# Mutating a minibinder against a GFA family protein

The starting design was an 84-residue helical minibinder, set against a GFA family protein from Alphaproteobacteria. Nothing was measured in a lab: every structure and outcome here was computed.

Target sequence: MALTGGCACGATRYRIDGPAYDTGWCHCRLCQKSSGAPAMAFTTCALKDFVIEQGPVAIVRLVDYGERGFCPRCGTSLTIHVNYQKEEIDVACASLDDPGAVTPEFHIFIDQKIEWVKLADGLPAYEGFGIDARGLMPGDRPE

Starting design: GGFEEYKGLLPPEEERYFDRFVNIMEFFLEQGISAETAEQMLEQFIEALERRAKAGKVTELLVDILERMKEEFLEYLEEIEENQ

Folding the sequences together gives this model.
């Protein structure tokens, strides 16, 4: 079943024509600052399955290894595409029409989590080294 | 290196993790990551897959292949550091 989504203002629409997998929370400072939220949940799909159906997607490069896609009309964060996941793309879960269609399975860059964010979901949490190895490193959650 | 021959041994669904691992190693070379830092990060990647293999979600073969690739890659990084 295809997943659909878009930005807050409706100008940008997309669909995912394939499996979404490796869903997780990223606590890195770039995700925090680029979104203005304390963390971003992302799901992964094959790049070939991610289709922009309508409207513009602006690209910003905050680091040399990655691009962040967003709606230039309203600022909604939509995607991140990193050069070490060349044929995959991360899609912001909160931009899905039904965010409940995916479920986070882990947290990454937990060492950059804002201290007032409290985690109670029981998911594995991983410290980051500045490289996004999305959804691939389970471990003990800090308590 | 010549890691592509390992890829043909894997179930097709697991090729994404192989590709990520290879691309991460290439990224480490481009960024000049030390062998020590590369080891720590690649070990976390493999540990994540080990947990998935114990749960029956990926094969143990995938884990074994990535461990061998990690060892070869770290040897290569150490050779580069020694020749600097």
């Amino acid at each position: 079943m295809a997943l659909t989504g878009g930005c807050a203002c409706g100008a940008t629409r997309y669909r995912i024509d394939g499996p979404a997998y490796d869903t997780g929370w990223c606590h890195c400072r770039l995700c925090q600052k680029s979104s203005g939220a304390p963390a971003m949940a992302f799901t992964t799909c094959a790049l070939k399955d991610f289709v922009i159906e309508q409207g513009p997607v602006a690209i910003v490069r905050l680091v040399d290894y990655g691009e962040r896609g967003f709606c230039p009309r309203c600022g909604t964060s939509l995607t991140i595409h990193v050069n070490y996941q060349k044929e995959e793309i991360d899609v912001a879960c909160a931009s899905l029409d039904d965010p409940g269609a995916v479920t986070p399975e882990f947290h990454i860059f937990i060492d950059q989590k804002i201290e007032w964010v409290k985690l109670a979901d029981g998911l594995p949490a991983y410290e980051g080294f500045g490289i996004d190895a999305r959804g691939l490193m389970p471990g003990d959650r800090p308590e | 290196g010549g890691f592509e021959e390992y890829k043909g041994l894997l179930p097709p669904e697991e090729e994404r993790y192989f590709d990520r691992f290879v691309n991460i190693m290439e990224f480490f070379l481009e960024q000049g990551i030390s062998a020590e830092t590369a080891e720590q990060m690649l070990e976390q990647f493999i540990e994540a897959l080990e947990r998935r293999a114990k749960a029956g979600k990926v094969t143990e073969l995938l884990v074994d292949i990535l461990e061998r690739m990690k060892e070869e890659f770290l040897e290569y990084l150490e050779e580069i550091e020694e020749n600097q």

The binder lay with its second and third helices against a surface made mostly of target loops. From helix 2, Arg16 rested on the target's Tyr21, Tyr17 hydrogen-bonded to the target's Asp22, and Arg20 formed salt bridges with the target's Asp22 and Glu88. Further along, the binder's Asn23, Ile24 and Phe27 gathered around the target's Tyr84, with Phe27 also reaching Tyr65. From helix 3, Met41 lay against the target's Phe129, and Arg52 paired with the target's Asp22.

Each variant was made from the best design so far, called the parent sequence, and compared with it.

## I24A and A48G

Together, I24A and A48G rendered the binder far less sticky toward the target in the prediction. The binder's Ile24, in helix 2, had packed against the target's Tyr84 and Ala133, while Ala48, in helix 3, had no consistent partner. The variant could not be placed reliably. Alanine may have left a hydrophobic gap and glycine may have loosened the helix, but this pair could not separate those effects.

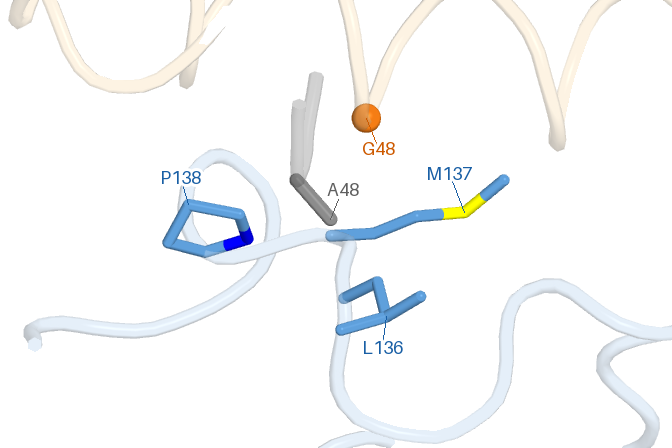
A48G near the target's Leu136, Met137 and Pro138, with the old side chain in gray, the new one in orange and target residues in blue. Only one of the repeated predictions is pictured each time, with dashes for its possible hydrogen bonds; the discussion ignores those that don't recur across predictions.

## N23D and M41A

When N23D and M41A were introduced into the parent sequence, predicted binding was greatly weakened. The binder's Asn23 had lain against the target's Tyr84 and hydrogen-bonded to its backbone, and Met41 had covered the target's Phe129. No trustworthy binding arrangement emerged. Aspartate lacks asparagine's hydrogen-bond donor and alanine lacks methionine's reach, so either mutation could have contributed.

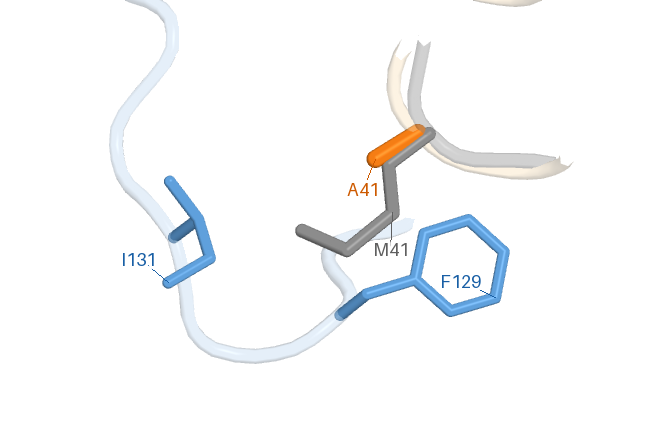
M41A with the target's Phe129 and Ile131, the variant laid onto the parent's pose.

## L49M

With L49M, affinity for the target was expected to decrease. The binder's Leu49, in helix 3, had no persistent target contact, and the variant's position was too uncertain to assign any to methionine. The contacts offered no explanation, though branched leucine may have supported the helices better than a flexible methionine.

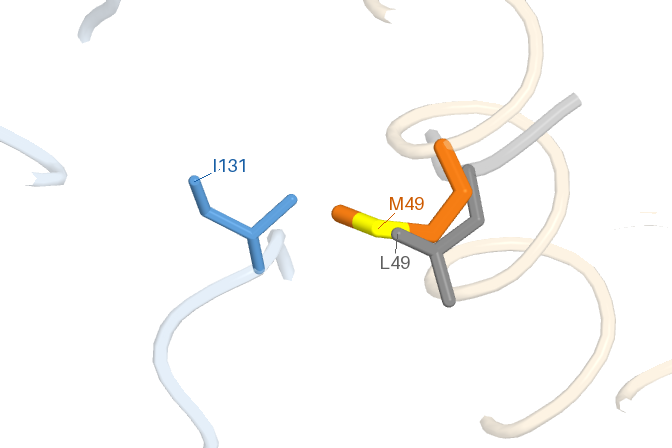
L49M beside the target's Ile131.

## F28I

Against the parent sequence, F28I was predicted to bind more weakly. Neither side chain at this helix 2 position touched the target consistently, so the differences lay elsewhere. The binder's Ala48 gained packing on the target's Gly130, but Phe27 came away from the target's Tyr84, and Met41 from the target's Phe129. The large ring may have helped hold those binder side chains in place.

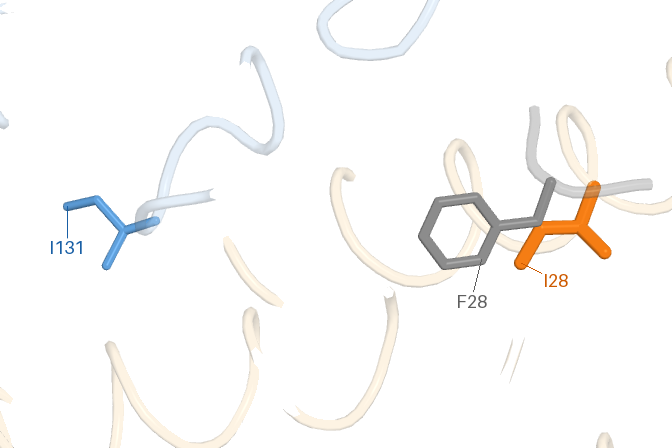
F28I with the target's Ile131.

## A48G

On its own, A48G made the modelled binder less sticky toward the target. The binder's Ala48 had no regular contact to lose, yet the variant had no dependable placement. Glycine's backbone freedom tends to destabilize helices, which was a plausible cause. The predicted loss was smaller than for the earlier pair, suggesting that I24A had added a cost of its own.

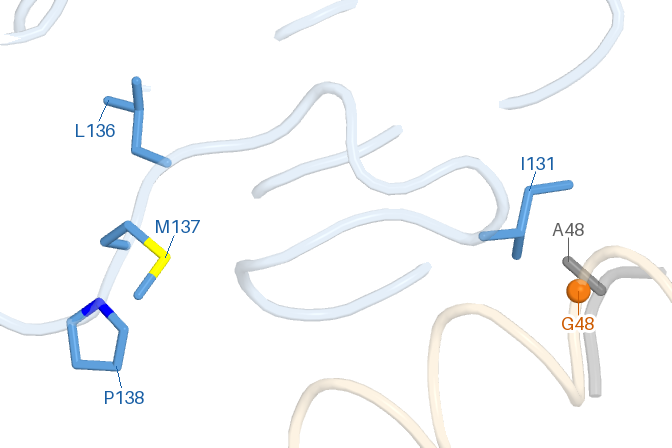
A48G with the target's Ile131, Leu136, Met137 and Pro138.

## R20M

Introducing R20M into the parent sequence sharply weakened computed binding. The binder's Arg20 had bridged the target's Asp22 and Glu88 while lying against Gln85. With methionine, the binder found no convincing position. Methionine is long but uncharged, so it probably left those acidic groups without a partner.

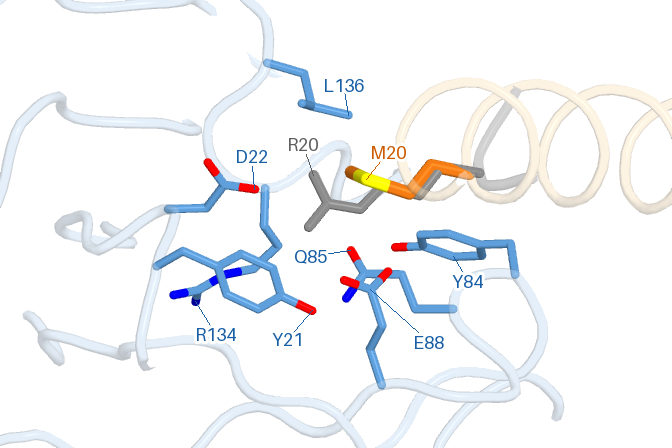
R20M with the target's Asp22, Tyr84, Gln85 and Glu88, the variant laid onto the parent's pose.

## Y17H

With Y17H, predicted affinity fell. The binder's Tyr17 had both packed against and hydrogen-bonded to the target's Asp22, whereas the histidine variant could not be positioned with confidence. Histidine can donate a hydrogen bond too, but its shorter side chain may not have reached as far as the tyrosine hydroxyl.

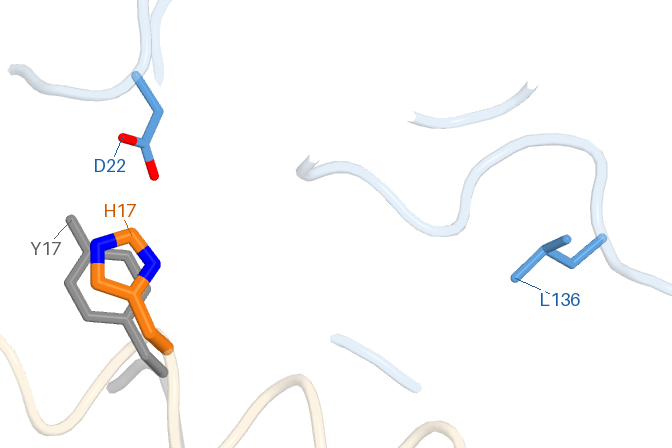
Y17H with the target's Asp22 and Leu136.

## R51M

R51M and the parent sequence were about equivalent in predicted binding. The binder's Arg51, in helix 3, had no lasting target contact, and methionine only grazed the target's Tyr126. Elsewhere, the binder's Ile24 lost its packing on the target's Tyr84. The positive charge at position 51 appeared dispensable, but the mutation was not kept.

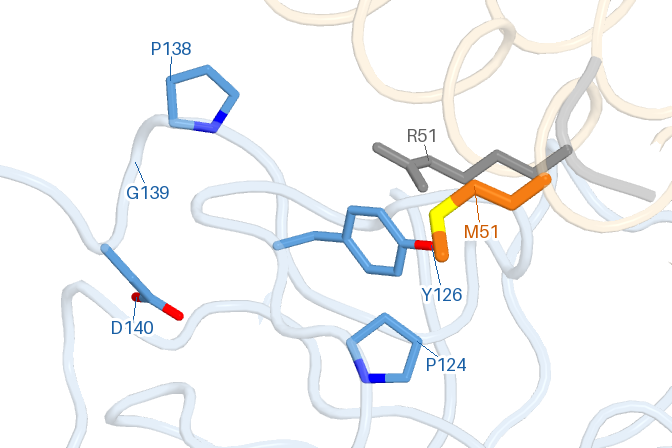
R51M with the target's Pro124, Tyr126 and Pro138.

## R51V

R51V rendered the binder stickier toward the target in the prediction. Where arginine had no regular partner, valine just brushed the target's Tyr126, and the binder's Ala48 gained packing on the target's Gly130. Methionine had also removed the charge, so valine's compact shape may have mattered, perhaps letting helix 3 settle against the loop. These faint contacts explained little, however. R51V was carried forward into the parent sequence.

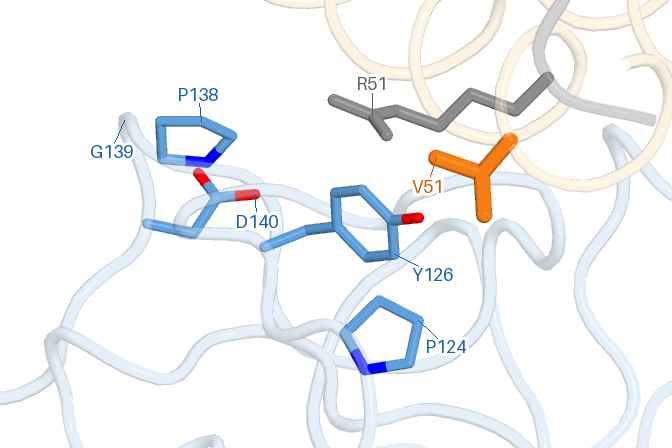
R51V with the target's Pro124, Tyr126 and Pro138.

## N23Q

When N23Q was introduced into the new parent sequence, modelled binding was much weakened. The binder's Asn23 had rested on the target's Tyr84 in this parent, and the variant yielded no reliable complex. Glutamine carries the same amide on a chain one carbon longer, which suggested that room beside the tyrosine was limited.

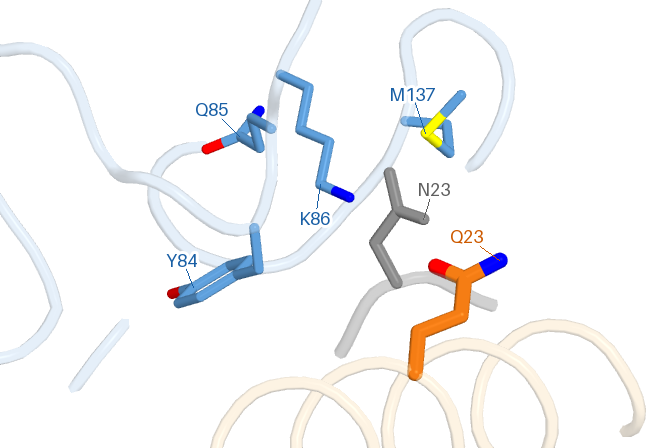
N23Q with the target's Tyr84, Gln85 and Lys86.

## R20L and E26L

With R20L and E26L together, affinity was expected to drop steeply. The binder's Arg20 had held the target's Asp22 and Glu88, packed on Gln85 and hydrogen-bonded to the backbone of Ile131. Glu26, also in helix 2, had only skimmed the target's Lys86. The variant's placement was unresolved. Losing the arginine was the likelier cause, given R20M, although the share due to E26L remained unknown.

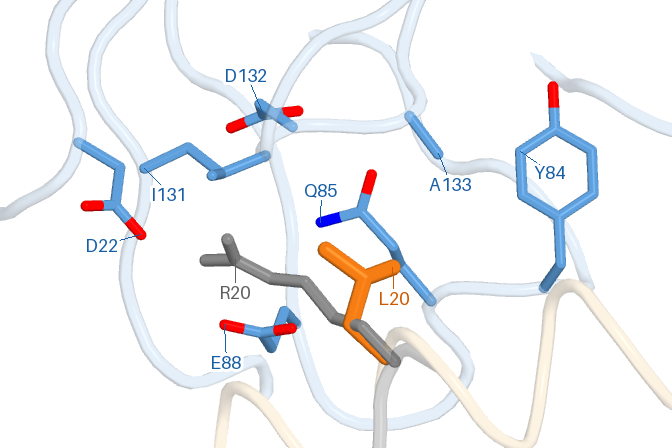
R20L with the target's Asp22, Gln85, Glu88 and Ile131, the variant laid onto the parent's pose.

## N23S

Set against the parent sequence, N23S was computed to bind about equally well. Serine packed on the target's Tyr84 just as asparagine had. A small, neutral, polar side chain therefore seemed sufficient here, even without an amide. The parent sequence retained Asn23.

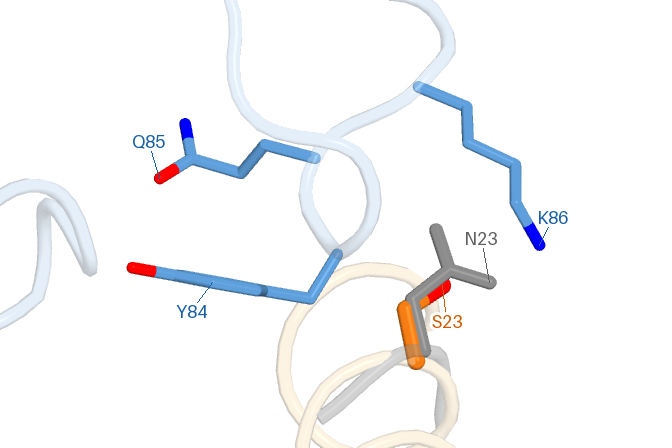
N23S with the target's Tyr84, Gln85 and Lys86.

## F45H

F45H left the binder less sticky toward the target, as predicted. The binder's Phe45, in helix 3, had packed against the target's Phe129 and Ile131. Histidine kept Ile131 and hydrogen-bonded to the backbone of the target's Gly130, but lost Phe129. The binder's Gln44 also lost its bond to the backbone of the target's Glu127. The new polar contact apparently did not repay those losses, as would be expected on a hydrophobic patch.

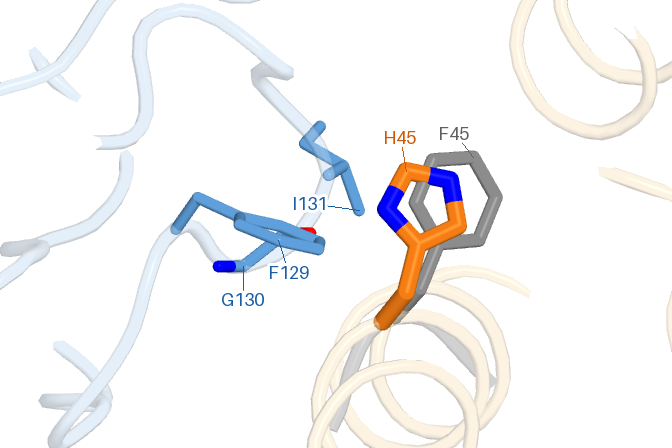
F45H with the target's Phe129, Gly130 and Ile131.

## N23D and Q44E

When N23D and Q44E entered the parent sequence, predicted binding was severely weakened. The binder's Asn23 had lain on the target's Tyr84, and Gln44, in helix 3, had hydrogen-bonded to the backbone of the target's Glu127. The variant gave no credible arrangement. Both mutations turned a neutral amide into a negative charge, and this pair alone could not show which was responsible.

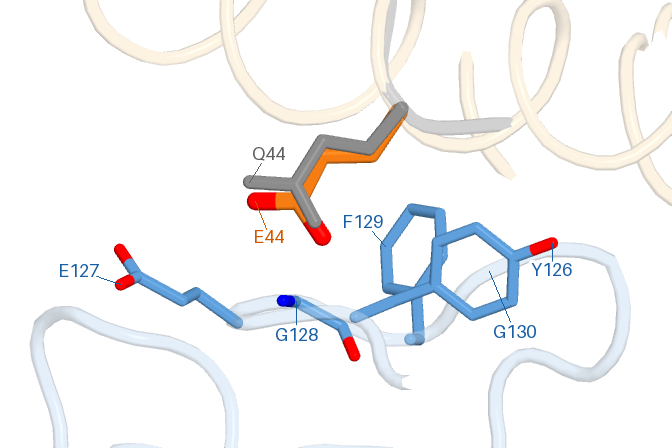
Q44E with the target's loop from Tyr126 to Gly130, the variant laid onto the parent's pose.

## I24L and Q44E

With I24L and Q44E, predicted affinity rose greatly. The binder's Leu24 packed on the target's Tyr84, Phe129 and Ala133, as isoleucine had. Where Gln44 had bonded only to the backbone of the target's Glu127, Glu44 bonded to the backbone of Glu127, Gly128, Phe129 and Gly130, and packed against Tyr126 and both glycines. A carboxylate is well suited to a loop that presents a run of backbone NH groups.

The binder's Arg20 also gained a backbone hydrogen bond to the target's Gln85 and packing on Ala133, though it came close to the like-charged Arg134. The binder's Asn23 left the target's Tyr84.

The glutamate network was an attractive explanation, but neither mutation was tested alone. Its presence here did point to N23D as the likelier liability in the previous variant. Both mutations joined R51V in the parent sequence.

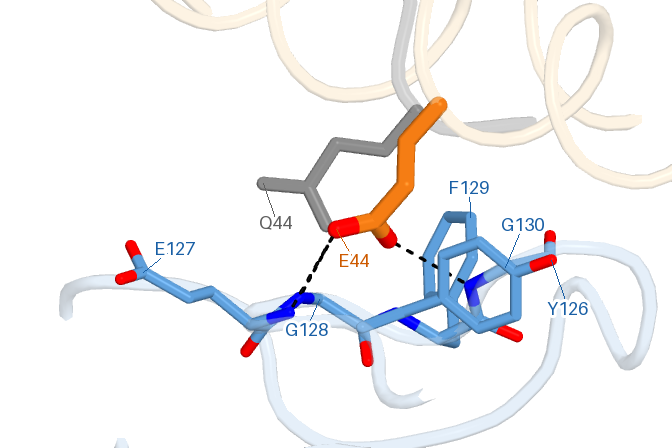
Q44E with the target's Tyr126, Glu127, Gly128, Phe129 and Gly130.

## N23V

Compared with this parent sequence, N23V was predicted to be far weaker. The binder's Asn23 had by now formed a hydrogen bond to the target's Gln85. Valine could not make it and packed on the target's Tyr84 instead, while the binder's Leu24 lost the target's Ala133. Serine had been tolerated in the earlier parent without that bond, so valine's branched, nonpolar shape may have mattered as well.

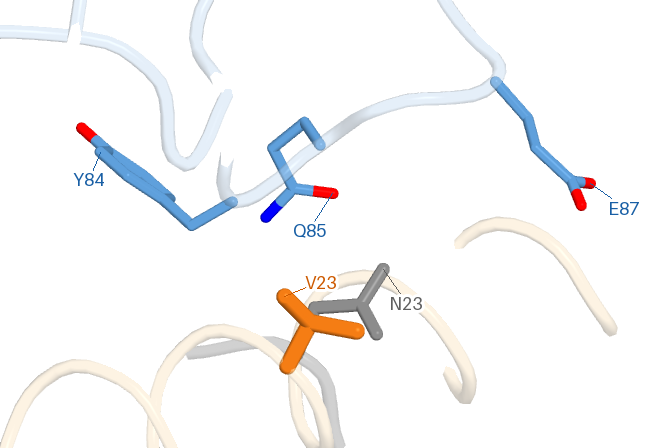
N23V with the target's Tyr84, Gln85 and Glu87.

## The final design

The best design carried I24L, Q44E and R51V. Its interface was modelled with confidence, and its predicted binding was far stronger than that of the start.

Final design: GGFEEYKGLLPPEEERYFDRFVNLMEFFLEQGISAETAEQMLEEFIEALEVRAKAGKVTELLVDILERMKEEFLEYLEEIEENQ

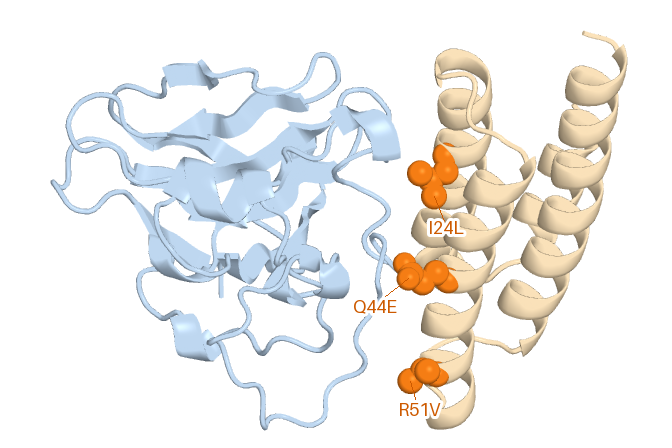
The whole final complex, with the target in pale blue, the binder in pale orange and side chains that differ from the start as orange spheres.

## What this target wants from a binder

The predictions favored positive charge and hydrogen-bond donors around the target's Asp22 and Glu88. The binder's Arg20 bridged both, Tyr17 bonded to Asp22, and the untested Arg52 paired with Asp22 and Glu105.

They also favored substantial hydrophobic side chains over the target's Tyr84, Phe129, Ile131, Ala133 and Met137, supplied by the binder's Leu24, Phe27, Phe28, Met41, Phe45 and Leu49. Glutamate at binder position 44, alongside Leu24, suited the target's backbone from Glu127 to Gly130. Position 23 did best with a small, neutral, polar residue, position 48 with alanine, and position 51 with compact valine.

The predictions argued against a hydrophobic replacement for Arg20, histidine at 17 or 45, and glutamine, valine or probably aspartate at 23. They also disfavored isoleucine at 28, glycine at 48 and methionine at 49, although none of those positions had steady target contacts in the starting design.